Scientist: The target is the EfeO-type cupredoxin-like domain-containing protein from Euryarchaeota, and the binder is a nanobody. Both chains are numbered sequentially as shown.
Target sequence: MTPDTAAAQAARSVTINIVAVDMAFDTDTITVPAGAEVTINLDNQDDSVPHNVSFYTDSSAARAIFIGDLITGPDKVTQTFTAPAEPGTYFFQCDVHPFMSGAFIVE
Starting nanobody: QVQLVESGGGLVQAGGSLRLSCAASGSIISKGVNGWYRQAPGKQRELVAAILRNGKKWYADSVKGRFTLSRDNAKNTVYLQMNSLKPEDTAVYYCNVYPGSEYWGQGTQVTVSS

In silico complex, binder last:
């Protein structure tokens, strides 16, 4: 590893804002750079309903990348994780409402 | 192929306790999200307790401090210990497991009387 490569990887940060309302996310796609430090801001607007956002390697949800905290709406949470180093199409969902889901694109 | 069977419901006086069990016929409890839902007559089904894949637990405000969710992966069973029961807890309780596909039990009636 060269110093330039390590510095470039460390400089990648992205913030994703996602809203849960009416039992749906406001997007079906989240796109981040490979290896980025991802900040997820979840805004749960569903009164008395818990939501989270969790990231998995595929739609089977067998292998987790990051499991988000459940929060009961109305409320907000900010969480961070590192995106996969390998580019590809991955998966995100609300763990307690699985059809609230989408593609997690790493590029 | 995989079945979830709830048990432990029944009639109980207010202030009493019940322990619900949800037994899986296959090894799915450790692989997924485990939840308990309830539905009272004329009301929408609501989530009351859940265990996420990382083992963190969540409880609805209406049951927090009174209900305790646990699981026994060796027995493929999830439990809901319900203490200090109130008439408002009267409902059909459903077990739910989501290892990658969604599985539901048949439901067990809990009736809390004064």
């Amino acid at each position: 590893m060269t110093p330039d490569t390590a510095a470039a990887q460390a400089a990648r940060s992205v913030t994703i804002n996602i809203v849960a309302v009416d039992m749906a996310f406001d997007t079906d796609t989240i796109t981040v750079p490979a290896g980025a430090e991802v900040t997820i801001n979840l805004d749960n607007q569903d009164d008395s309903v818990p939501h989270n956002v969790s990231f998995y390697t595929d739609s089977s949800a067998a292998r987790a990348i990051f499991i988000g905290d459940l929060i009961t709406g109305p409320d907000k949470v900010t969480q961070t994780f590192t995106a996969p180093a390998e580019p590809g199409t991955y998966f995100f969902q609300c763990d307690v409402h699985p059809f609230m889901s989408g593609a997690f694109i790493v590029e | 192929q995989v079945q979830l069977v709830e048990s432990g419901g029944g009639l109980v006086q207010a202030g009493g306790s019940l322990r619900l069990s949800c037994a899986a016929s296959g090894s799915i409890i450790s692989k997924g999200v485990n939840g308990w839902y309830r539905q009272a007559p004329g009301k929408q089904r609501e989530l009351v307790a859940a265990i996420l894949r990382n083992g963190k637990k969540w409880y609805a405000d209406s049951v927090k401090g009174r209900f305790t969710l646990s699981r026994d992966n060796a027995k493929n069973t999830v439990y809901l210990q319900m203490n200090s029961l109130k008439p408002e807890d009267t409902a059909v309780y459903y077990c739910n497991v989501y290892p990658g596909s969604e599985y539901w039990g048949q439901g067990t009636q809990v009736t809390v009387s004064s």
The structures and binding outcomes we discuss are all calculated by models; none has been measured. Trial 1 combines p.Asn54Arg + p.Trp58Pro in CDR2 with p.Glu102Thr in CDR3. How does it compare with the start?

Colleague: Predicted binding is sharply reduced, so the start remains the current lead. There, binder Trp58 lies against the target's Pro50 and Leu70 and hydrogen-bonds to Thr72, while Asn54 rests on Ile67. Glu102 has no steady contact. The model cannot place the triple mutant reliably, so its new contacts are unknown. Proline lacks tryptophan's broad aromatic surface and its hydrogen-bonding side chain, which may contribute.

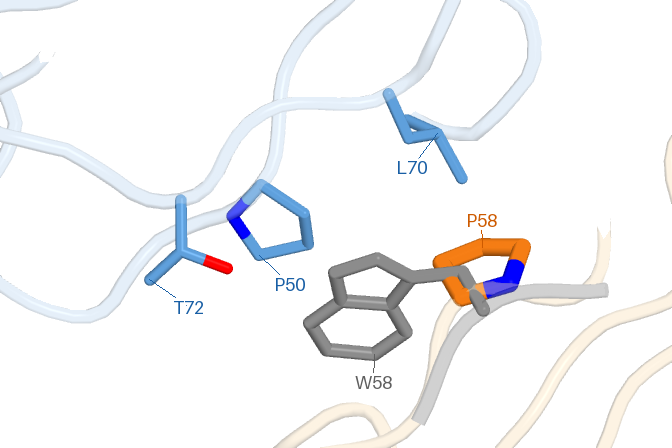
Binder mutation p.Trp58Pro laid onto the earlier design's pose, with the old side chain gray, the new one orange, and target residues Pro50, Leu70 and Thr72 blue. The close-ups each come from a single predicted structure, whose polar contacts are dashed; a bond that most other predictions lack is treated as absent in the text.

Scientist: Trial 2 goes back to that lead and makes p.Gly32Asn in CDR1 + p.Asn54Asp + p.Lys56Ser in CDR2. What happens?

Colleague: The modelled interface deteriorates badly, and the lead stays. Lys56 loses its salt bridge with the target's Asp69, and serine puts no steady contact in its place. Asp54 only grazes Ile67, and position 32 is without steady contact before and after. Binder Arg53 moves onto Ile67 but gives up its salt bridge with Asp95. A likely factor is the lost positive charge at position 56, since serine cannot pair with Asp69.

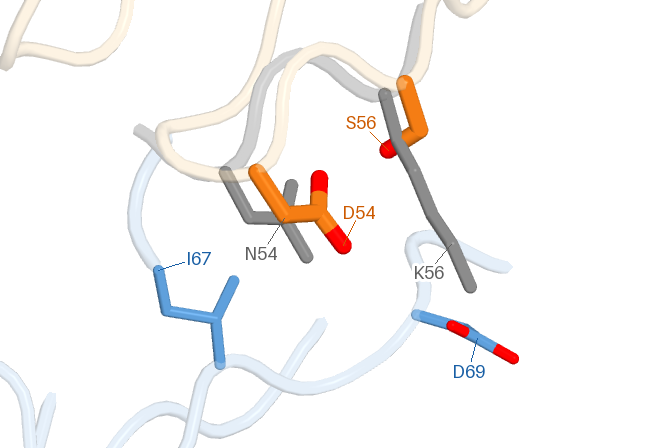
Binder mutations p.Asn54Asp and p.Lys56Ser, shown with target residues Ile67 and Asp69.

Scientist: In trial 3 the mutations are p.Leu52Val + p.Arg53Lys in CDR2 and p.Tyr98Phe in CDR3. Each looks conservative. Does the model agree?

Colleague: No: predicted affinity decreases steeply, and the current lead is unchanged. In that lead, Leu52 sits against the target's Ile67 and Leu70. Arg53 pairs with Asp95, hydrogen-bonds to Tyr56 and to the backbone of Ala61, and Tyr98 covers Pro98. With no trustworthy placement for the mutant, the contacts cannot say which substitution matters.

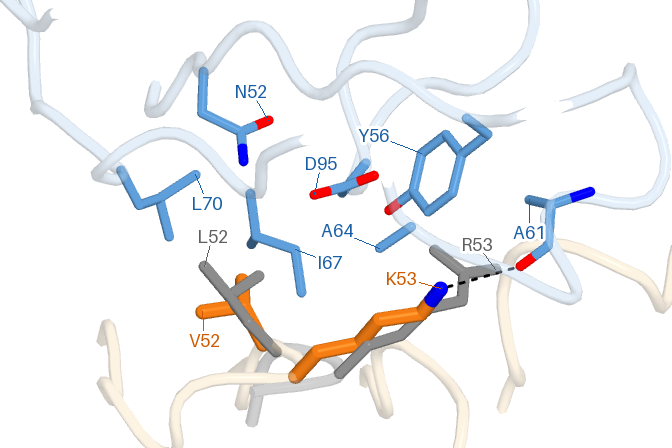
Binder mutations p.Leu52Val and p.Arg53Lys, shown with target residues including Tyr56, Ile67, Leu70 and Asp95.

Scientist: Trial 4 puts aromatic residues at two of those positions: p.Arg53Tyr + p.Tyr98Trp. What is the result?

Colleague: Predicted binding is again much reduced, and the lead holds. Tyr53 gives up arginine's contacts with the target's Tyr56 and Asp95. Instead, its side chain hydrogen-bonds to the backbone of Ala62 and lies against Ala64 and Ile67. Trp98 still covers Pro98, as tyrosine did. New contacts at 53 evidently don't rescue the pair, but the contacts don't show which mutation is responsible.

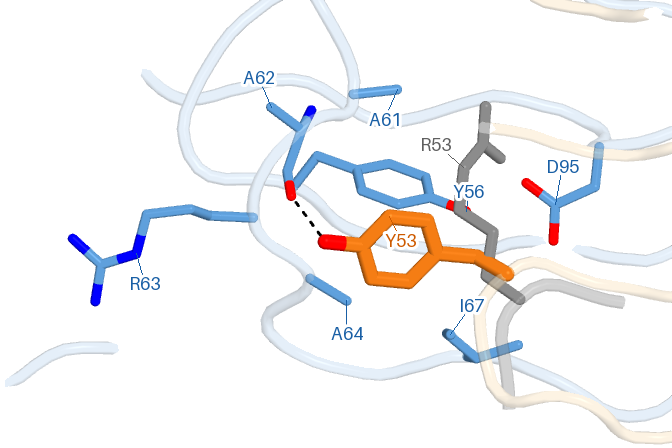
Binder mutation p.Arg53Tyr, shown with target residues including Tyr56, Ala62, Ala64, Ile67 and Asp95.

Scientist: Trial 5 takes the same lead and makes p.Asn54Asp in CDR2 + p.Tyr98Val + p.Pro99Lys in CDR3. Where does that land?

Colleague: The modelled interface improves, and this triple mutant becomes the current lead. Asp54 keeps Asn54's contact with the target's Ile67, and Val98 keeps tyrosine's contact with Pro98. Lys99 has no steady contact, where Pro99 had only a slight one with Ser60. Binder Glu102 now also reaches Pro98. Valine's compact nonpolar side chain may suit Pro98 well, but the three mutations came together and none can take the credit.

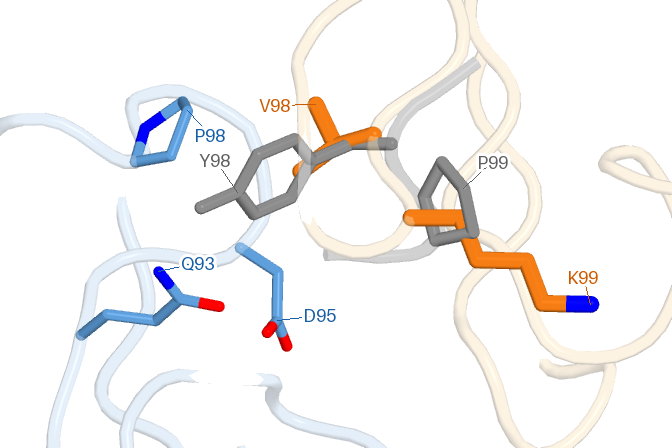
Binder mutations p.Tyr98Val and p.Pro99Lys, shown with target residues Gln93, Asp95 and Pro98.

Scientist: So Asp54, Val98 and Lys99 are now carried forward. Trial 6 adds p.Ala50Leu + p.Asp54Glu, both in CDR2. Does the extra length help?

Colleague: Predicted affinity falls heavily, so the trial 5 design stays in front. Ala50 is a small residue lightly touching the target's Leu70 and Val96, and Asp54 rests on Ile67. The model finds no dependable placement once both are enlarged. Crowding is a reasonable suspicion, though the pair doesn't show which residue would cause it.

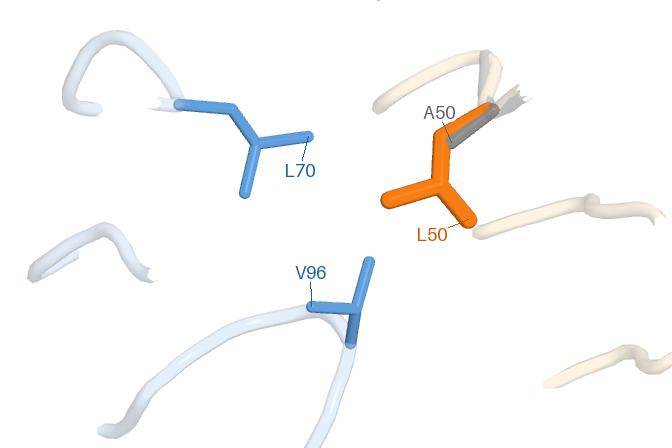
Binder mutation p.Ala50Leu laid onto the earlier design's pose, with target residues Leu70 and Val96.

Scientist: Trial 7 stays in CDR3, with p.Val98Asn + p.Glu102Trp. What do the predictions say?

Colleague: Predicted binding is reduced, though less drastically than in trial 6, and the lead is kept. Asn98 swaps valine's contact with the target's Pro98 for a side-chain hydrogen bond to the backbone of Asp95. Trp102 spreads across Asp95, Val96, His97 and Pro98. Meanwhile, Arg53 loses its links to Tyr56 and Asp95 and shifts to Ala62. Polar asparagine may suit the nonpolar patch less well than valine; the added tryptophan contacts don't compensate.

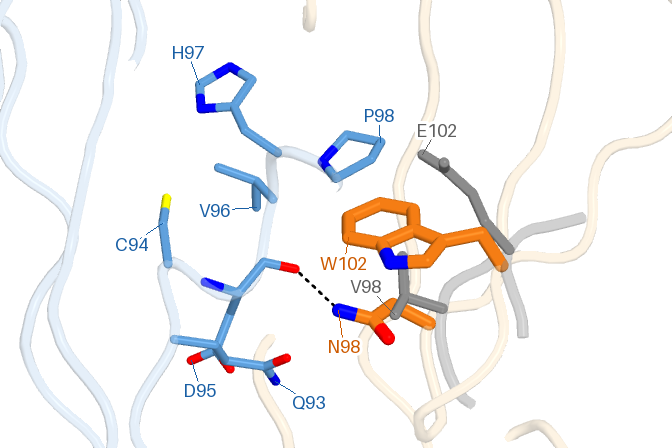
Binder mutations p.Val98Asn and p.Glu102Trp, shown with target residues including Asp95, Val96, His97 and Pro98.

Scientist: Trial 8 combines p.Asp54Tyr + p.Trp58Val in CDR2 with p.Gly100Asn in CDR3. How does it fare?

Colleague: The modelled interface is far worse, and the lead survives. The nanobody settles in a different pose. Tyr54 leaves the target's Ile67 for Ser60, Val58 loses all of tryptophan's steady contacts with Pro50, Leu70 and Thr72, and Asn100 makes only a faint contact with Phe99. Valine is much smaller than tryptophan and cannot replace its side-chain hydrogen bond, which probably contributes.

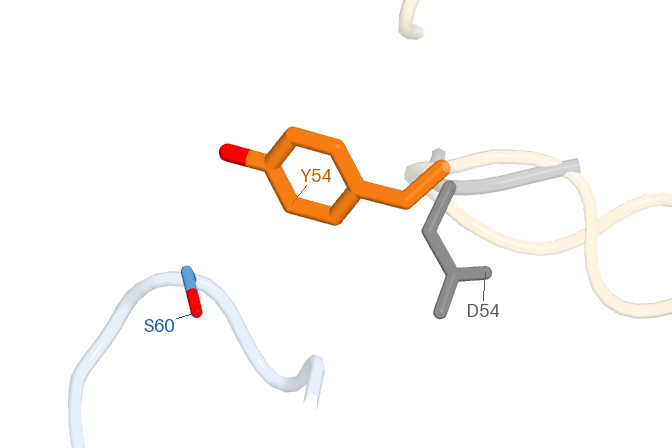
Binder mutation p.Asp54Tyr, with the old binder laid onto the new pose and target residue Ser60 drawn.

Scientist: For trial 9, still from the trial 5 lead, the mutations are p.Arg53Asp + p.Lys56Gln + p.Gly100Ser. What is the verdict?

Colleague: There is a large drop in predicted affinity, and the lead remains. Arg53 had paired with the target's Asp95 and hydrogen-bonded to Tyr56 and Gln93; Asp53 only skims Ala64 and Ile67. Gln56 reaches the backbone of Gly68 and Leu70 but loses the salt bridge with Asp69. Ser100 even gains a backbone-to-backbone hydrogen bond with Ser60. Neutral glutamine cannot replace lysine's charge pairing, a plausible part of the loss.

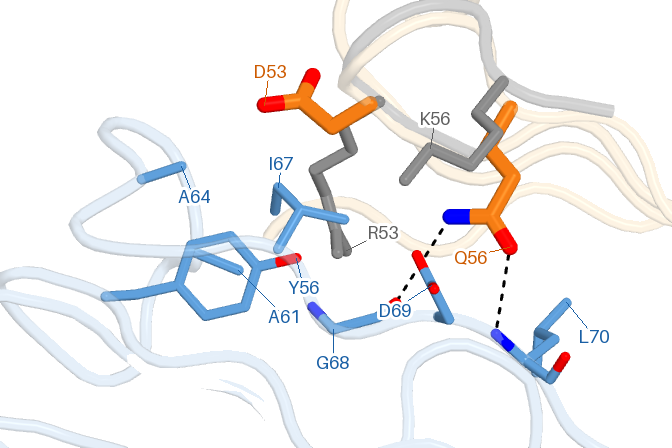
Binder mutations p.Arg53Asp and p.Lys56Gln, shown with target residues including Tyr56, Ile67, Gly68 and Asp69.

Scientist: Trial 10 tests three CDR2 mutations: p.Ala50Gly + p.Leu52Val + p.Arg53Leu. Any better?

Colleague: Predicted binding is strongly reduced, and the lead is untouched. Again the model offers no reliable placement. What is at stake is Ala50's light contact with the target's Leu70 and Val96, Leu52's contact with Ile67 and Leu70, and Arg53's polar network. Valine is shorter than leucine and may fill the space beside Ile67 and Leu70 less fully, but that remains an inference.

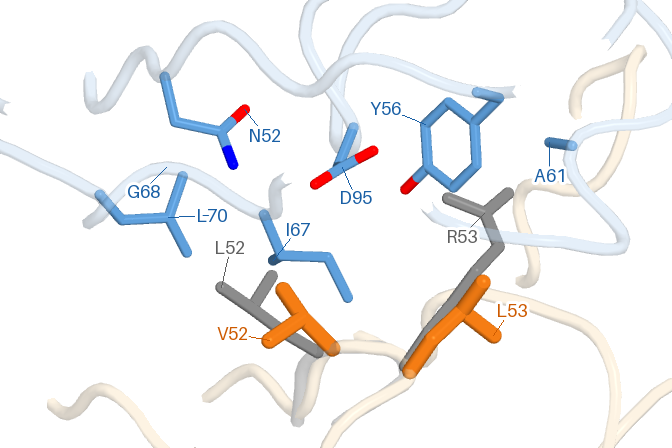
Binder mutations p.Leu52Val and p.Arg53Leu, shown with target residues including Tyr56, Ile67, Leu70 and Asp95.

Scientist: Trial 11 makes p.Asp54Val + p.Lys56Arg in CDR2 and p.Glu102Lys in CDR3. Arginine keeps the positive charge at 56. What follows?

Colleague: The modelled interface deteriorates severely, leaving the lead in place. Before mutation, Asp54 touches the target's Ile67, Lys56 pairs with Asp69 and Glu102 lies against Pro98. The mutant has no placement worth reading. Keeping the charge at 56 isn't enough in this combination, and the contacts don't explain why.

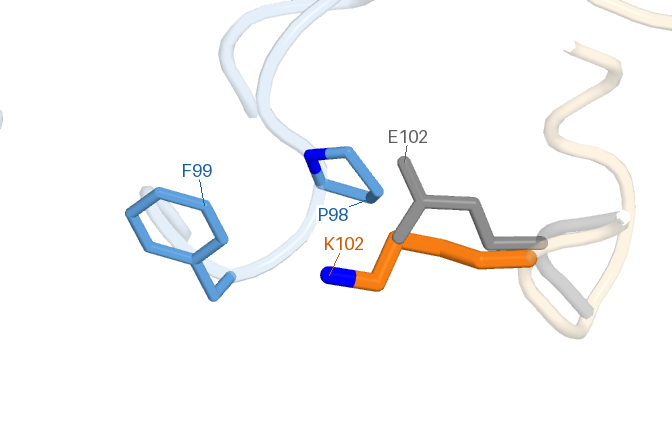
Binder mutation p.Glu102Lys laid onto the earlier design's pose, with target residues Pro98 and Phe99.

Scientist: In trial 12 the CDR2 mutations are p.Ala50Ile + p.Leu52Asn + p.Arg53Phe. What does the model predict?

Colleague: A steep decrease in predicted affinity, so the trial 5 design is still the lead. No dependable pose emerges here either. Leu52 had supplied a nonpolar contact with the target's Ile67 and Leu70, and polar asparagine is probably a poor substitute there. The other two changes may matter as much.

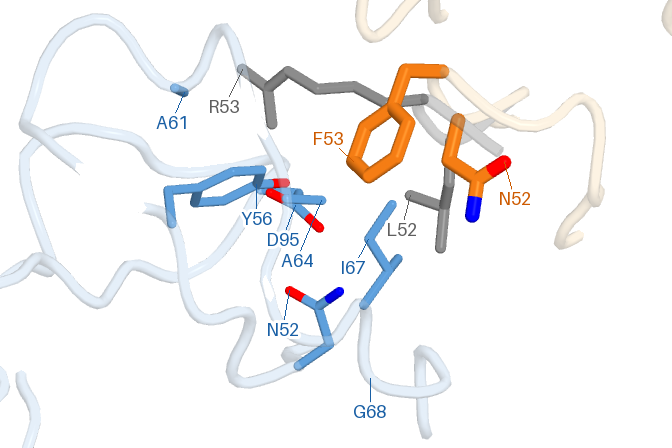
Binder mutations p.Leu52Asn and p.Arg53Phe laid onto the earlier design's pose, with target residues including Tyr56, Ile67 and Asp95.

Scientist: Trial 13 is a pair: p.Arg53Pro in CDR2 + p.Val98Ile in CDR3. Proline would give up arginine's charge. What is the outcome?

Colleague: Predicted binding is improved, and the pair joins the current lead. Pro53 drops the links to the target's Tyr56, Gln93 and Asp95 and rests on Ile67 instead. Ile98 keeps Pro98 and adds Val96. Binder Gly100 gains a backbone-to-backbone hydrogen bond with Ser60, while Glu102 loses its firm contact with Pro98. Isoleucine's larger nonpolar side chain may help beside Val96. Why losing arginine's contacts is tolerated is not clear, and the two mutations aren't separated.

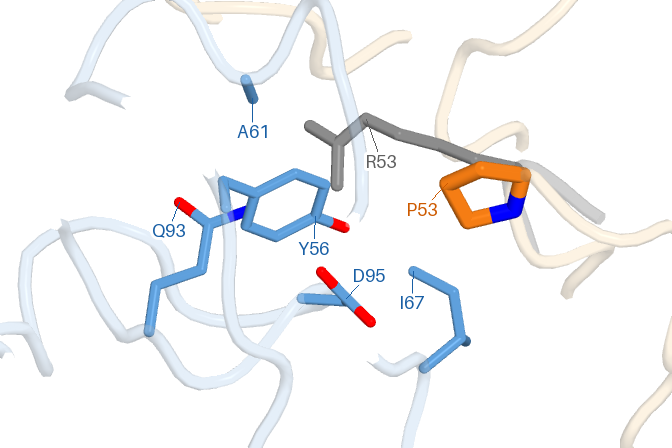
Binder mutation p.Arg53Pro, shown with target residues Tyr56, Ala61, Ile67, Gln93 and Asp95.

Scientist: The lead now carries Pro53, Asp54, Ile98 and Lys99. Trial 14 changes CDR3 with p.Lys99Ala + p.Ser101Arg. Does it move?

Colleague: The modelled interface deteriorates, so the trial 13 design is retained. Neither mutated position changes much directly: residue 99 still brushes the target's Ser60, and 101 has no steady contact either way. Nearby, Glu102 regains Pro98, but Gly100 loses its backbone hydrogen bond with Ser60. That loss may contribute; the contacts offer no fuller explanation.

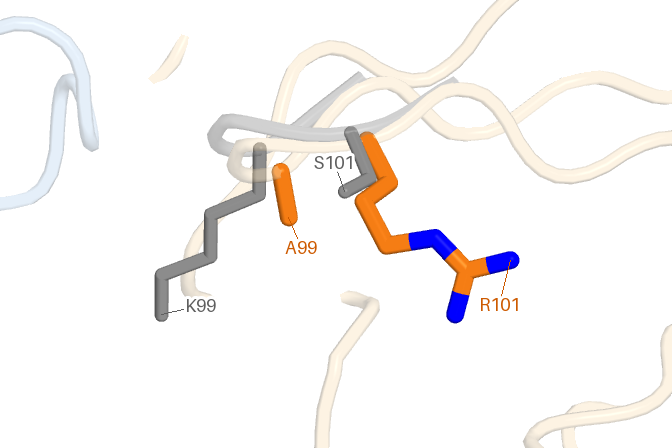
Binder mutations p.Lys99Ala and p.Ser101Arg, with no target residue close enough to be drawn.

Scientist: Trial 15 rebuilds part of CDR2: p.Leu52Met + p.Pro53Glu + p.Asp54Ser. How does that compare?

Colleague: Predicted affinity decreases by a wide margin, and the lead stands. Met52 keeps the target's Leu70 and Asp95 but loses Ile67. Glu53 still meets Ile67, whereas Ser54 hardly reaches it. Lys56 also loses its hydrogen bond to Ile67's backbone. Binder Lys99 gains contacts with Ala61 and Ala62, yet these don't offset the damage. Weaker contact around Ile67 is the likeliest visible cause.

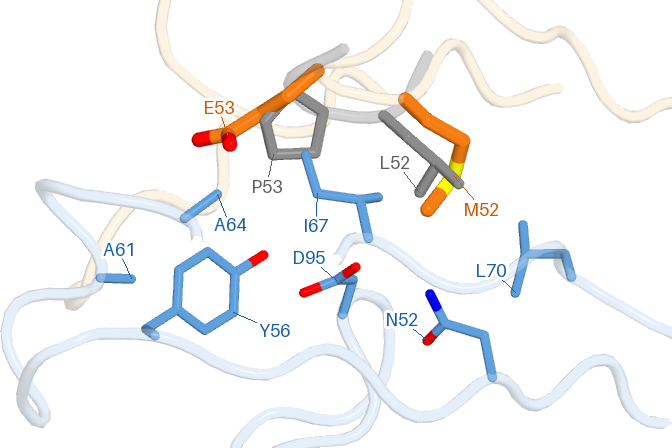
Binder mutations p.Leu52Met and p.Pro53Glu, shown with target residues including Ala61, Ile67, Leu70 and Asp95.

Scientist: Trial 16 brings aromatics to CDR3, p.Ile98Trp + p.Glu102Phe. What happens this time?

Colleague: Predicted binding is much reduced, and the lead is unchanged. Trp98 gains contact and a hydrogen bond with the target's Gln93 and keeps Pro98, but loses Val96. Phe102 makes a firmer contact with Pro98 than Glu102 did. More aromatic contact is therefore no guarantee of a better prediction; bulky tryptophan may fit beside Val96 less well than isoleucine.

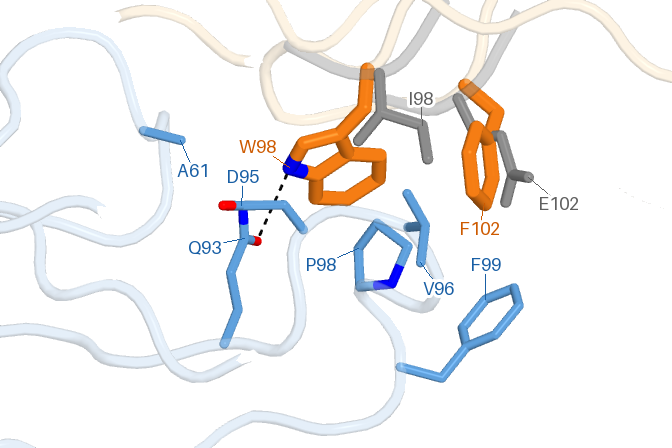
Binder mutations p.Ile98Trp and p.Glu102Phe, shown with target residues including Gln93, Val96, Pro98 and Phe99.

Scientist: Trial 17 makes p.Leu52Met + p.Pro53Asp in CDR2 and p.Glu102Gln in CDR3. Where does it end up?

Colleague: Far behind the lead, with the modelled interface badly deteriorated. In the lead, Leu52 contacts the target's Ile67, Leu70 and Asp95, Pro53 rests on Ile67, and Glu102 lightly touches Pro98. The mutant's placement is too uncertain to interpret, so the blame cannot be assigned.

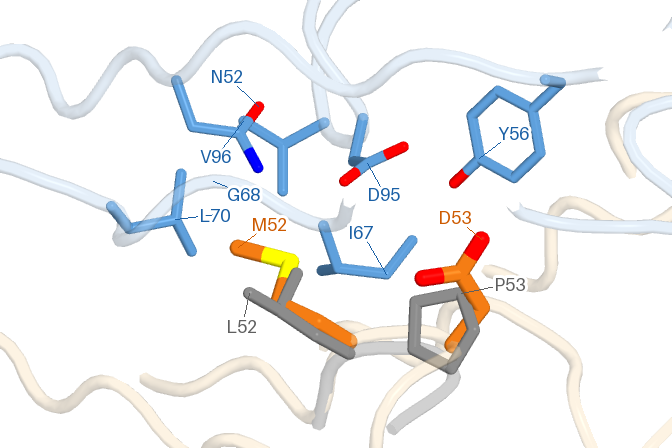
Binder mutations p.Leu52Met and p.Pro53Asp laid onto the earlier design's pose, with target residues including Ile67, Leu70 and Asp95.

Scientist: Trial 18 pairs p.Lys56Ser in CDR2 with p.Ile98Thr in CDR3. Does the lead change?

Colleague: It does not; predicted affinity decreases, though not as severely as in trial 17. Ser56 loses both lysine's salt bridge with the target's Asp69 and its hydrogen bond to the backbone of Ile67. Thr98 keeps Pro98 but gives up Val96. Losing the charge at 56 and some nonpolar surface at 98 could each contribute.

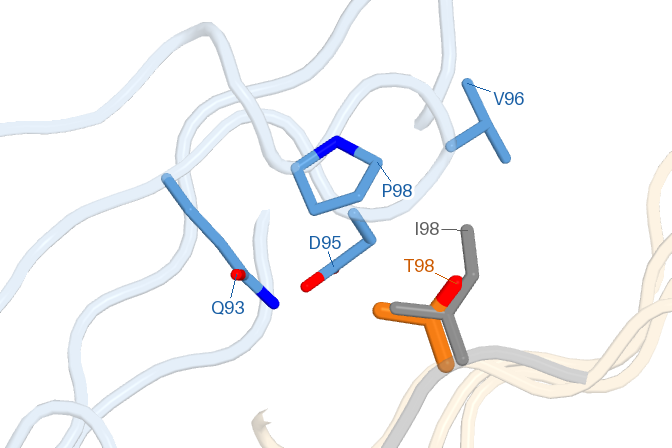
Binder mutation p.Ile98Thr, shown with target residues Gln93, Asp95, Val96 and Pro98.

Scientist: That was the last trial. Which design finishes best?

Colleague: The trial 13 design, carrying p.Arg53Pro + p.Asn54Asp + p.Tyr98Ile + p.Pro99Lys relative to the start. Its predicted binding is far better than the start's, and the model is confident in its interface.
Final nanobody: QVQLVESGGGLVQAGGSLRLSCAASGSIISKGVNGWYRQAPGKQRELVAAILPDGKKWYADSVKGRFTLSRDNAKNTVYLQMNSLKPEDTAVYYCNVIKGSEYWGQGTQVTVSS

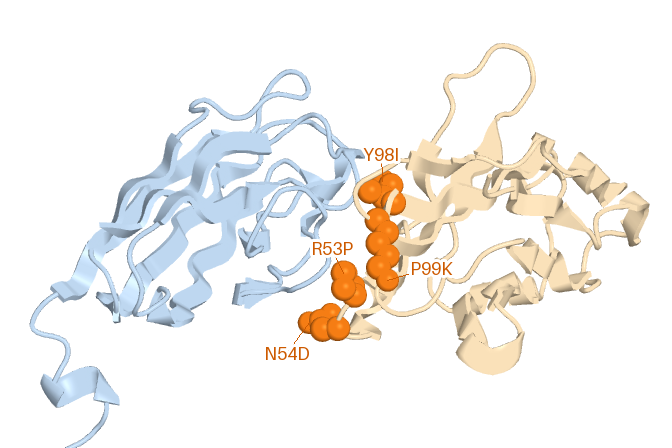
The whole final complex, with the target pale blue, the binder pale orange, and the side chains that differ from the start as orange spheres.

Scientist: What does this target want from a binder?

Colleague: The predictions favor a nonpolar CDR2 surface against the target's Ile67 and Leu70, with a positive charge beside it. Leu52 and Trp58 are worth keeping: valine, asparagine or methionine at 52, and proline or valine at 58, all appear in much poorer designs. Lys56 suits Asp69; serine and glutamine lose that salt bridge, and arginine also fares badly in its one combination. Small Ala50 is the safer choice, as glycine, leucine and isoleucine all sit in failed combinations.

At 53, proline is favored beside Ile67, while every other replacement tried there accompanies a large loss. At 54, aspartate is in the best design, but it also appears in the poor trial 2, so its benefit depends on the company it keeps.

In CDR3, position 98 wants a compact, branched nonpolar side chain facing Val96 and Pro98. Valine and then isoleucine accompany the gains; phenylalanine, tryptophan, asparagine and threonine accompany losses. Keep Glu102 too, since no replacement there helps, even when it adds contacts. Lys99 belongs to the best design, but its own contribution is unproven.

Nearly all of these mutations were tested in company, so these are leanings, not isolated effects. Avoid trading the Ile67, Leu70 and Asp69 contacts for extra ones elsewhere: in these predictions, a longer list of contacts often goes with a worse design.